Binding a YciI family protein with a helical minibinder

The site on this bacterial YciI family protein poses a mixed chemical problem. Aromatic and aliphatic groups from helices, strands and loops lie alongside polar side chains and charges of both signs, so a binder must cover the nonpolar surface without stranding polar groups away from water. The candidate is a 73-residue minibinder. All structures and binding effects described here are computed, and none is measured.

Target sequence: MNWYLLRLTAGRPDFAYTMTEAEQAVMGRHSAYWRGHLDEGTALIFSPVADPAGAWGLCIVQAVDAQAAAALTDADPAVVEGVGSYQVLQLFSPVLR

Starting binder: SEEEARRLNAENARLVREIKATIERRLREGEGKSRETLERLQERLNDLFQEVWDGGANEEILRELEEIARELQ

Predicted starting complex, target first:
């Protein structure tokens, strides 16, 4: 079981400030999707990141491999509806509380 | 409408950046409101941005941001 950083990047750097009503609805479902994984224990952290270059979405998950982690991102409504895409990066040995 | 929602998002985003910079500056300089007050305002700001990211931009969020700005004066 490995740990992965999932970075959601929208199609434009000002996405958080320029969402259409349709994109707002997708991001509501995106939030519900990851809150479900938090409740299941698959996800540890789910949060937007206040990056000066443009906000992006962080999720920290456990998965058996990178392919399994990518499958979690493929099911995200934000990906299904074409609002954004993910980077999947392995954490080596995260230090947890 | 979509155009109205977009305008409210832009206003909310602008206020979030301005309020965040003000709070961080005052925490760094130790001037103005108490540290406890500034930290509470920072937590309120973070919660409002979370609502924006979750697709919840509306006039209520704008009013809450304006209230934080007034408390910082």
């Amino acid at each position: 079981m490995n740990w992965y950083l999932l970075r959601l990047t929208a199609g434009r750097p000002d996405f958080a400030y320029t969402m259409t009503e349709a994109e707002q609805a997708v991001m509501g479902r995106h939030s519900a999707y990851w809150r479900g994984h938090l409740d299941e224990g698959t996800a540890l952290i789910f949060s937007p990141v206040a990056d000066p270059a443009g906000a992006w979405g962080l999720c920290i998950v456990q998965a058996v491999d990178a392919q399994a982690a990518a499958a979690l991102t493929d099911a995200d409504p934000a990906v299904v509806e074409g609002v954004g895409s993910y980077q999947v990066l392995q954490l080596f040995s995260p230090v947890l509380r | 409408s979509e155009e109205e929602a977009r305008r409210l998002n832009a206003e909310n985003a602008r206020l979030v950046r301005e309020i965040k910079a003000t709070i961080e500056r005052r925490l760094r300089e130790g001037e103005g409101k108490s540290r406890e007050t500034l930290e509470r305002l920072q937590e309120r700001l973070n919660d409002l941005f979370q609502e924006v990211w979750d697709g919840g931009a509306n006039e209520e969020i704008l009013r809450e941001l304006e209230e934080i700005a007034r408390e910082l004066q």

Each step makes one mutation in the binder and is compared with the best design so far.

1. Q50L replaces a glutamine in the binder's second helix that rests against target P48. The modelled interface deteriorates sharply, and Q50 stays. The variant has no reliable placement, so contacts cannot explain the loss. Leucine ought to suit a proline ring, which suggests that the glutamine's shape or polar tip matters.

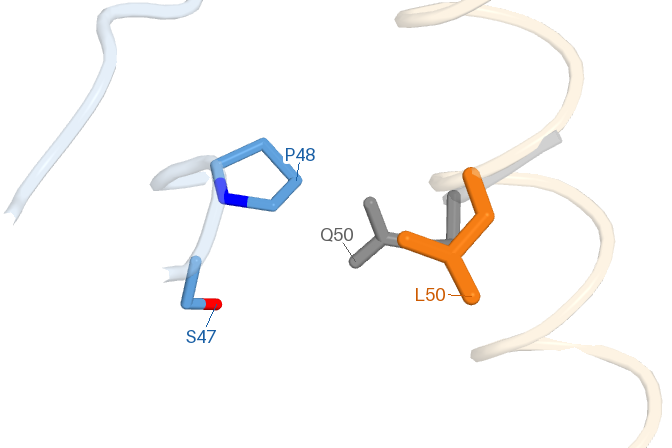
Q50L beside target S47 and P48, with the old side chain gray, the new one orange and target residues blue. In every panel, a dashed line is a polar contact in that particular model; a bond that most other predictions lack is treated as absent in the text.

2. W53D puts a carboxylate in place of the second-helix tryptophan, which contacts target F15, A16, M27, P48, A55, W56 and G57. It comes out far behind in the prediction and is dropped. No dependable binding mode emerges, probably because aspartate cannot fill this largely nonpolar pocket and is costly to strip of water.

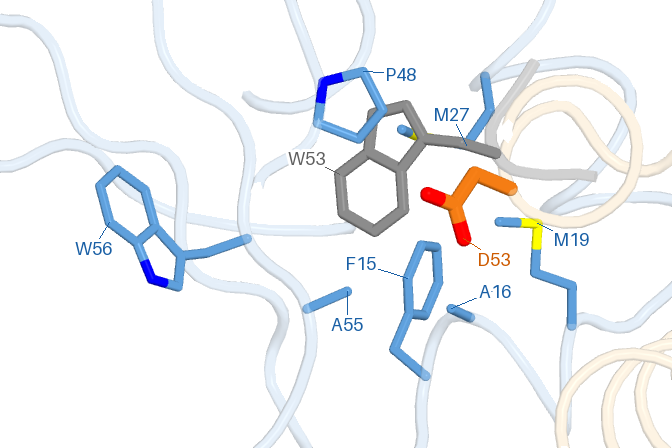
W53D overlaid on the earlier pose, with target F15, A16, M27, P48 and W56.

3. F49V shrinks the phenylalanine one turn earlier, which lies against target P48 and A55. This is predicted to be very harmful, so F49 remains. The binder's position becomes uncertain. Valine likely falls short of the surface that the ring covers, and its branching is less favorable in a helix.

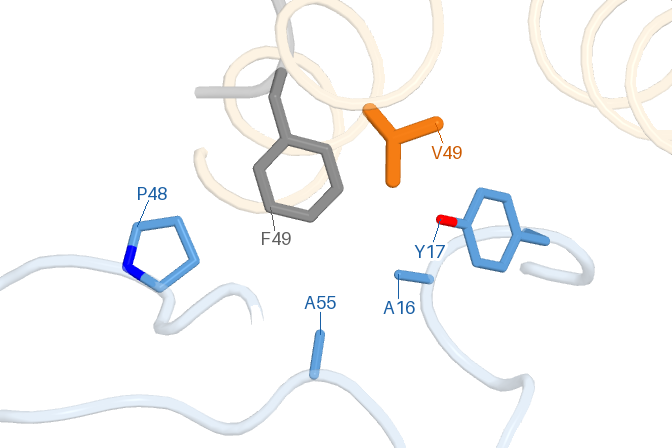
F49V with target A16, Y17, P48 and A55.

4. E2D shortens an acidic side chain at the start of the first helix, where it only grazes target T20 and E21. The mutation is predicted to be harmless but offers no advantage, and it is not kept. Aspartate makes no lasting contact, and there seems to have been little to lose.

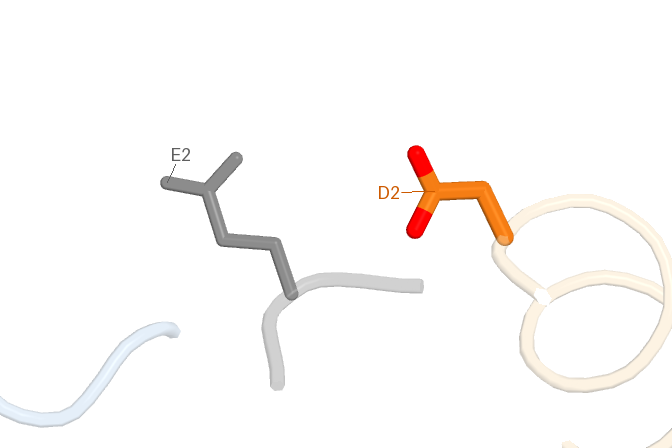
E2D with the old binder overlaid on the new pose and no target residue near enough to draw.

5. R17D reverses the charge of a first-helix residue that brushes target Y17. The modelled interface improves, and this becomes the best design so far. Aspartate also only brushes the tyrosine, so the contacts do not explain the gain. A shorter side chain or a change in local electrostatics may contribute.

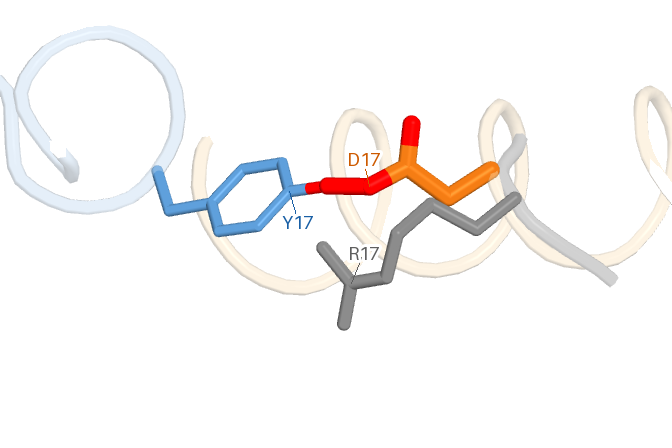
R17D next to target Y17.

6. G55L adds a side chain in the loop after the second helix, where glycine lightly touches target Q24 and M27. The variant falls far behind in the prediction and is set aside. It cannot be placed with confidence. Leucine may crowd the target helix, or the loop may need backbone angles that favor glycine.

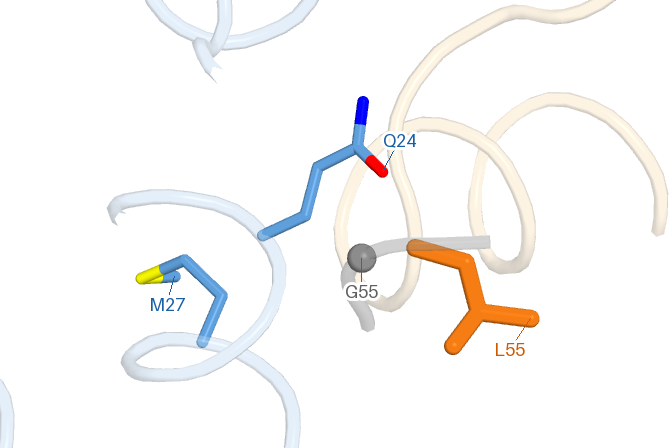
G55L with target Q24 and M27.

7. D54K changes the aspartate ending the second helix, which forms a salt bridge with target R35, lies against and hydrogen bonds to S31, and shares a backbone hydrogen bond with G28. The predicted harm is large, and D54 is retained. No convincing complex results. Lysine presumably turns attraction to target R35 into repulsion, and its side chain cannot accept a hydrogen bond from the serine.

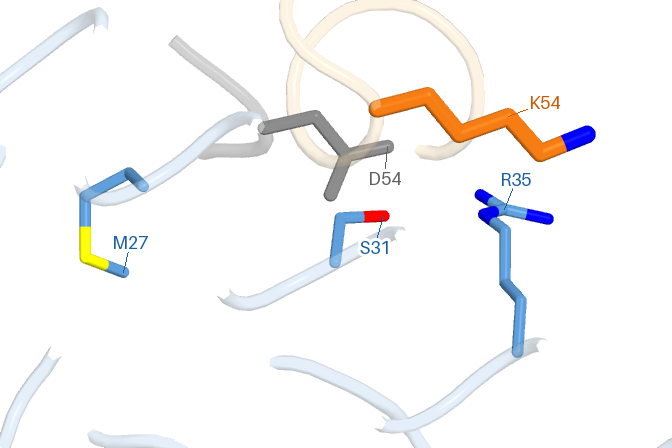
D54K overlaid on the earlier pose, with target M27, S31 and R35.

8. W53A removes the indole from the pocket lined by target F15, M27, P48, W56 and their neighbors. The modelled interface deteriorates badly, and tryptophan stays. Again the binder finds no settled position. Since alanine brings no charge, lost packing is the likely common cause here and in W53D.

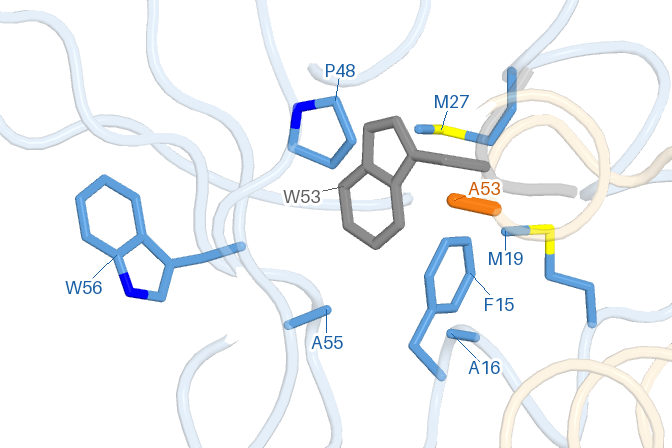
W53A overlaid on the earlier pose, with target F15, A16, M27, P48 and W56.

9. T22A alters a first-helix threonine with no persistent target contact. The prediction is essentially unchanged, and the mutation is not carried forward. Alanine does not engage the target either, and its greater preference for helices brings no evident benefit.

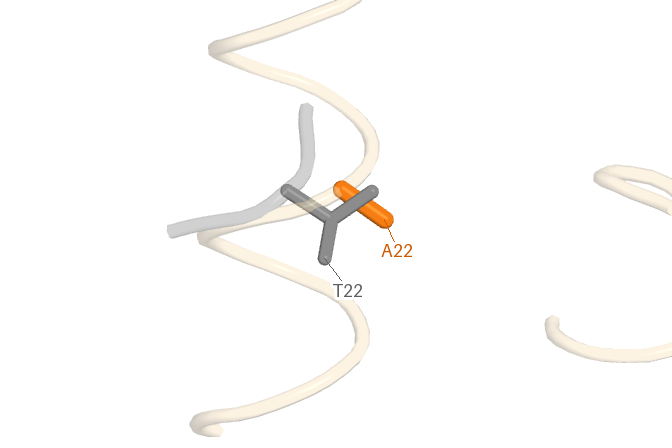
T22A, with no target residue near enough to draw.

10. E2K reverses the charge of a glutamate that, in the current model, touches target E21 and makes a backbone hydrogen bond with it despite their like charges. Lysine comes out behind in the prediction, so E2 stays. It still touches target E21, but the hydrogen bond is gone. Acidic residues suit the beginning of a helix, which could explain why aspartate is tolerated and lysine is not.

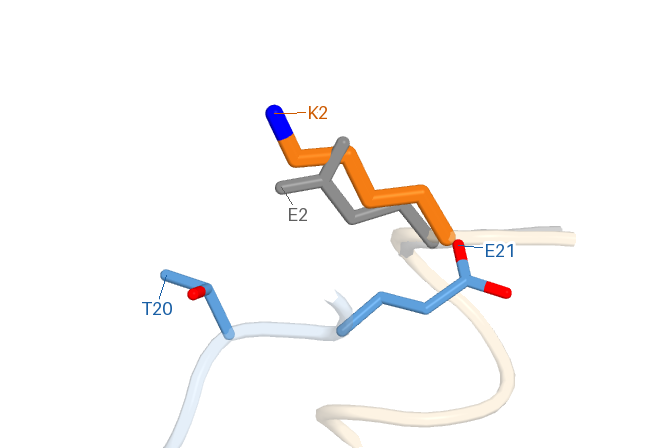
E2K with target T20 and E21.

11. S1Y enlarges the terminal serine, which now makes only glancing contact with target E21. The mutation is predicted to be harmful and is discarded. The resulting pose is uncertain and gives no clear reason, though a ring on a mobile terminus may simply have nowhere to settle.

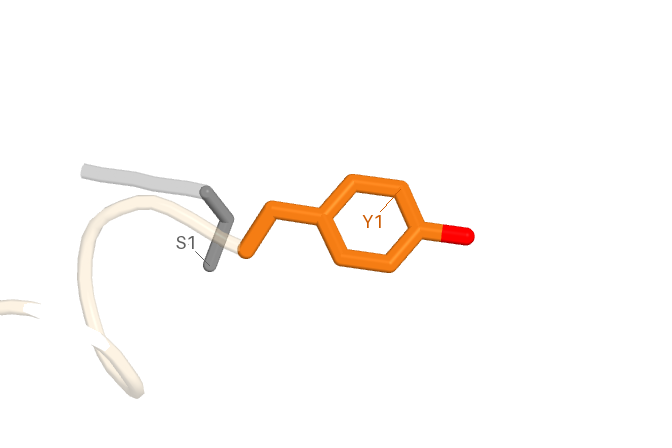
S1Y overlaid on the earlier pose, with no target residue near enough to draw.

12. A13M lengthens a first-helix alanine that sits against target Y17. The modelled interface improves greatly, and M13 joins D17 in the best design so far. Methionine reaches target A16 as well as Y17, probably filling space that a methyl group leaves open. The binder also appears to shift: its A5 gains a backbone hydrogen bond to target Q24, and its F49 trades target A55 for A50.

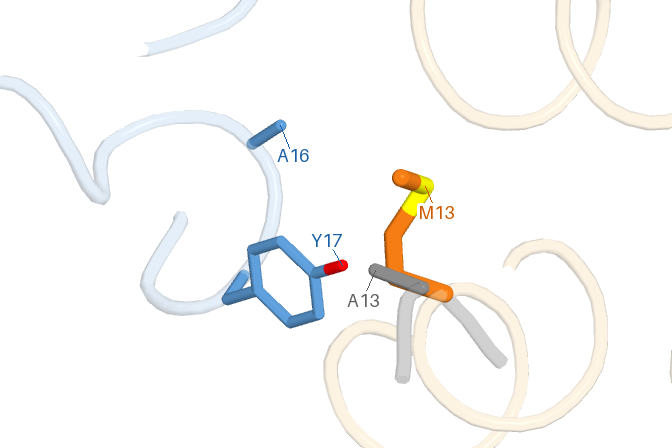
A13M with target A16 and Y17.

13. N9W puts an indole one turn before that methionine, replacing an asparagine that hydrogen bonds to the backbone of target A16. It finishes far behind in the prediction, and N9 is kept. There is no trustworthy pose to inspect, but tryptophan is probably too bulky to reproduce the amide's close approach to the target main chain.

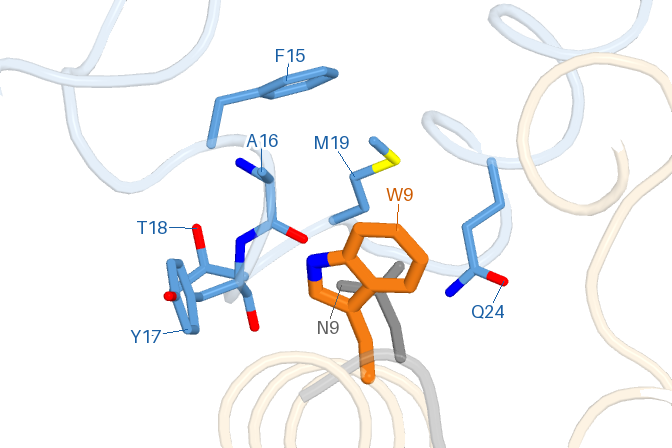
N9W overlaid on the earlier pose, with target A16, Y17, M19 and Q24.

14. G56R gives a long, basic side chain to a loop glycine that has no stable contact with the target. It is predicted to be helpful and is carried forward. The arginine lies near target R35, a pairing of like charges that does not explain the gain. Binder W53 picks up contact with target G57 again, so the benefit may be indirect, through the way the loop seats the second helix.

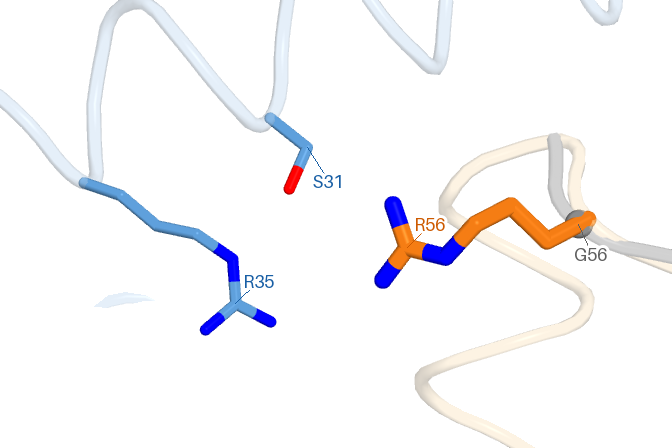
G56R with target S31 and R35.

15. G55N changes the neighboring glycine, which now skims target M19, Q24 and M27. The modelled interface deteriorates severely, and glycine stays. As with leucine, the binder has no well-defined placement. With polar and nonpolar replacements faring alike, limited room or backbone geometry is a likelier cause than polarity.

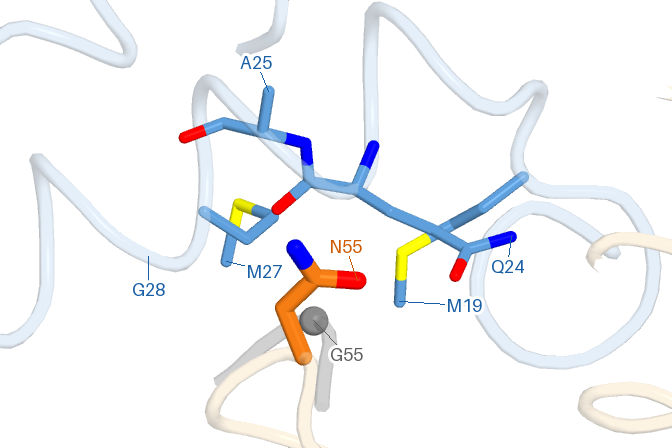
G55N with target M19, Q24, A25, M27 and G28.

16. W53A is repeated with M13 and R56 present, the tryptophan still occupying its pocket between target F15, M27, P48 and W56. Once more the mutation is predicted to be very harmful and is rejected. This time the variant can be placed, and alanine touches only target P48. The gains elsewhere apparently cannot compensate for an empty pocket.

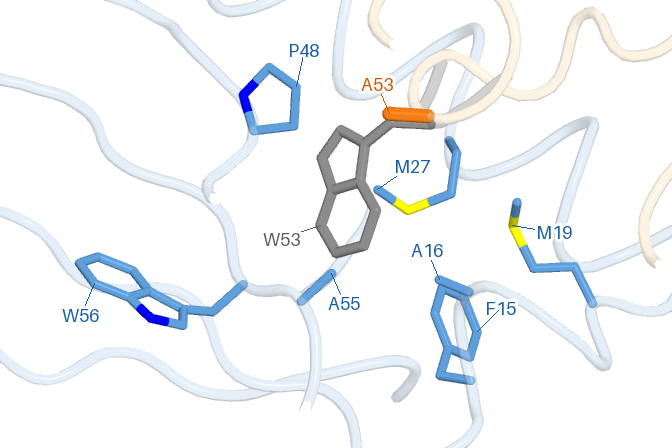
W53A with target F15, A16, M27, P48 and W56.

17. W53F offers the same pocket a smaller aromatic ring. It comes out behind in the prediction, though less so than alanine or aspartate, and W53 remains. Phenylalanine keeps target A16, M27, P48, A55, W56 and G57 but loses F15. This suggests that a phenyl ring does much of the job, while spanning the pocket takes an indole.

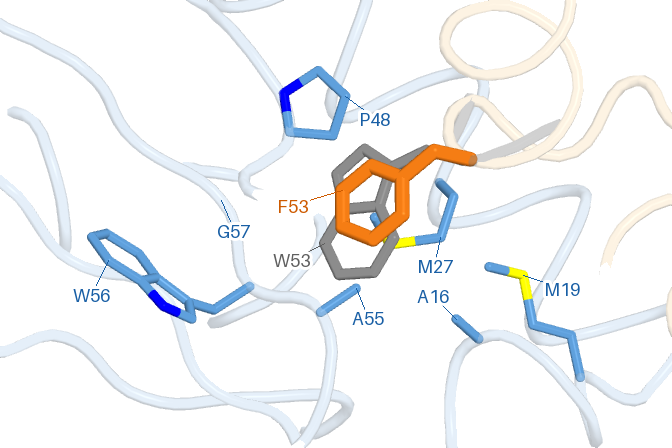
W53F with target A16, M27, P48, A55, W56 and G57.

18. N9S shortens the asparagine, which now hydrogen bonds to the backbones of target A16 and Y17 and nestles against M19 and Q24. The modelled interface deteriorates markedly, so N9 stays. Serine keeps only the bond to target Y17. Binder N58 gains a hydrogen bond to target Q24, while binder E2 loses its hold on target E21. Together with N9W, this points to a need for both the size and the bonding pattern of asparagine.

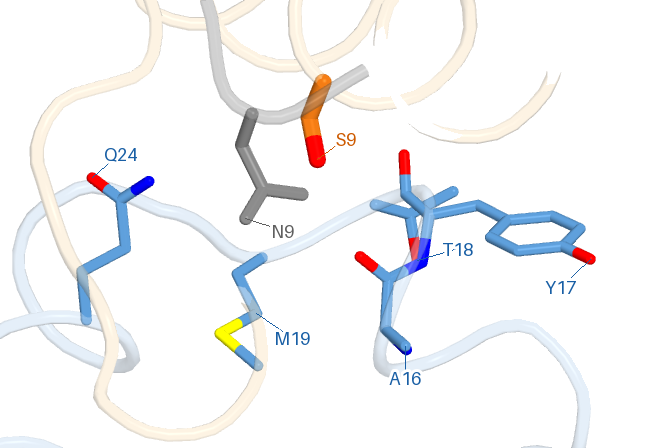
N9S with target A16, Y17, T18, M19 and Q24.

The best design overall is A13M+R17D+G56R, which comes out far ahead of the start in the prediction and has a confidently modelled interface.

Final binder: SEEEARRLNAENMRLVDEIKATIERRLREGEGKSRETLERLQERLNDLFQEVWDGRANEEILRELEEIARELQ

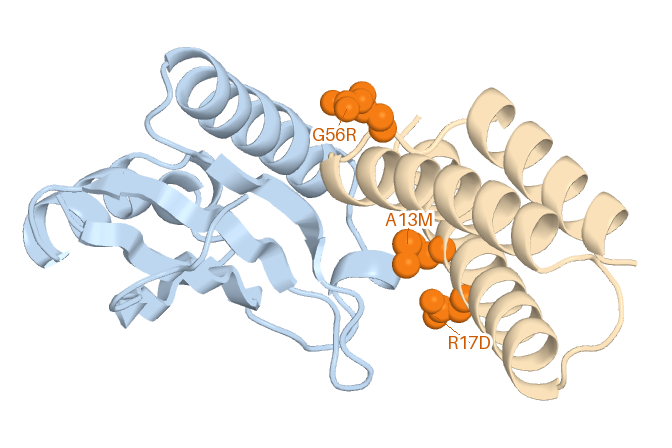
The final complex, with the target pale blue, the binder pale orange and the side chains of A13M+R17D+G56R as orange spheres.

Against this target, the predictions favor a large aromatic anchor supported by precisely placed polar groups. On the binder's second helix, that means tryptophan at 53, spanning the pocket around target F15, M27, P48 and W56, with phenylalanine at 49 and glutamine at 50 covering target P48. Aspartate at binder position 54 complements target S31 and R35. On the first helix, they favor asparagine at 9 to bond with the target backbone, and a longer nonpolar side chain, methionine, at 13 to cover target A16 and Y17. Aspartate is preferred to arginine at binder position 17, where it touches and hydrogen bonds to target Y17 in the final model.

In the binder's loop, the predictions favor glycine at 55 and, for less certain reasons, arginine at 56. They disfavor shrinking either aromatic residue, leucine at 50, a larger or smaller residue at 9, lysine at 2 or 54, and tyrosine at the amino terminus. Charge pairing alone is an unreliable guide at the edges of this site, since the preferred model places binder E2 beside target E21 and binder R56 beside target R35.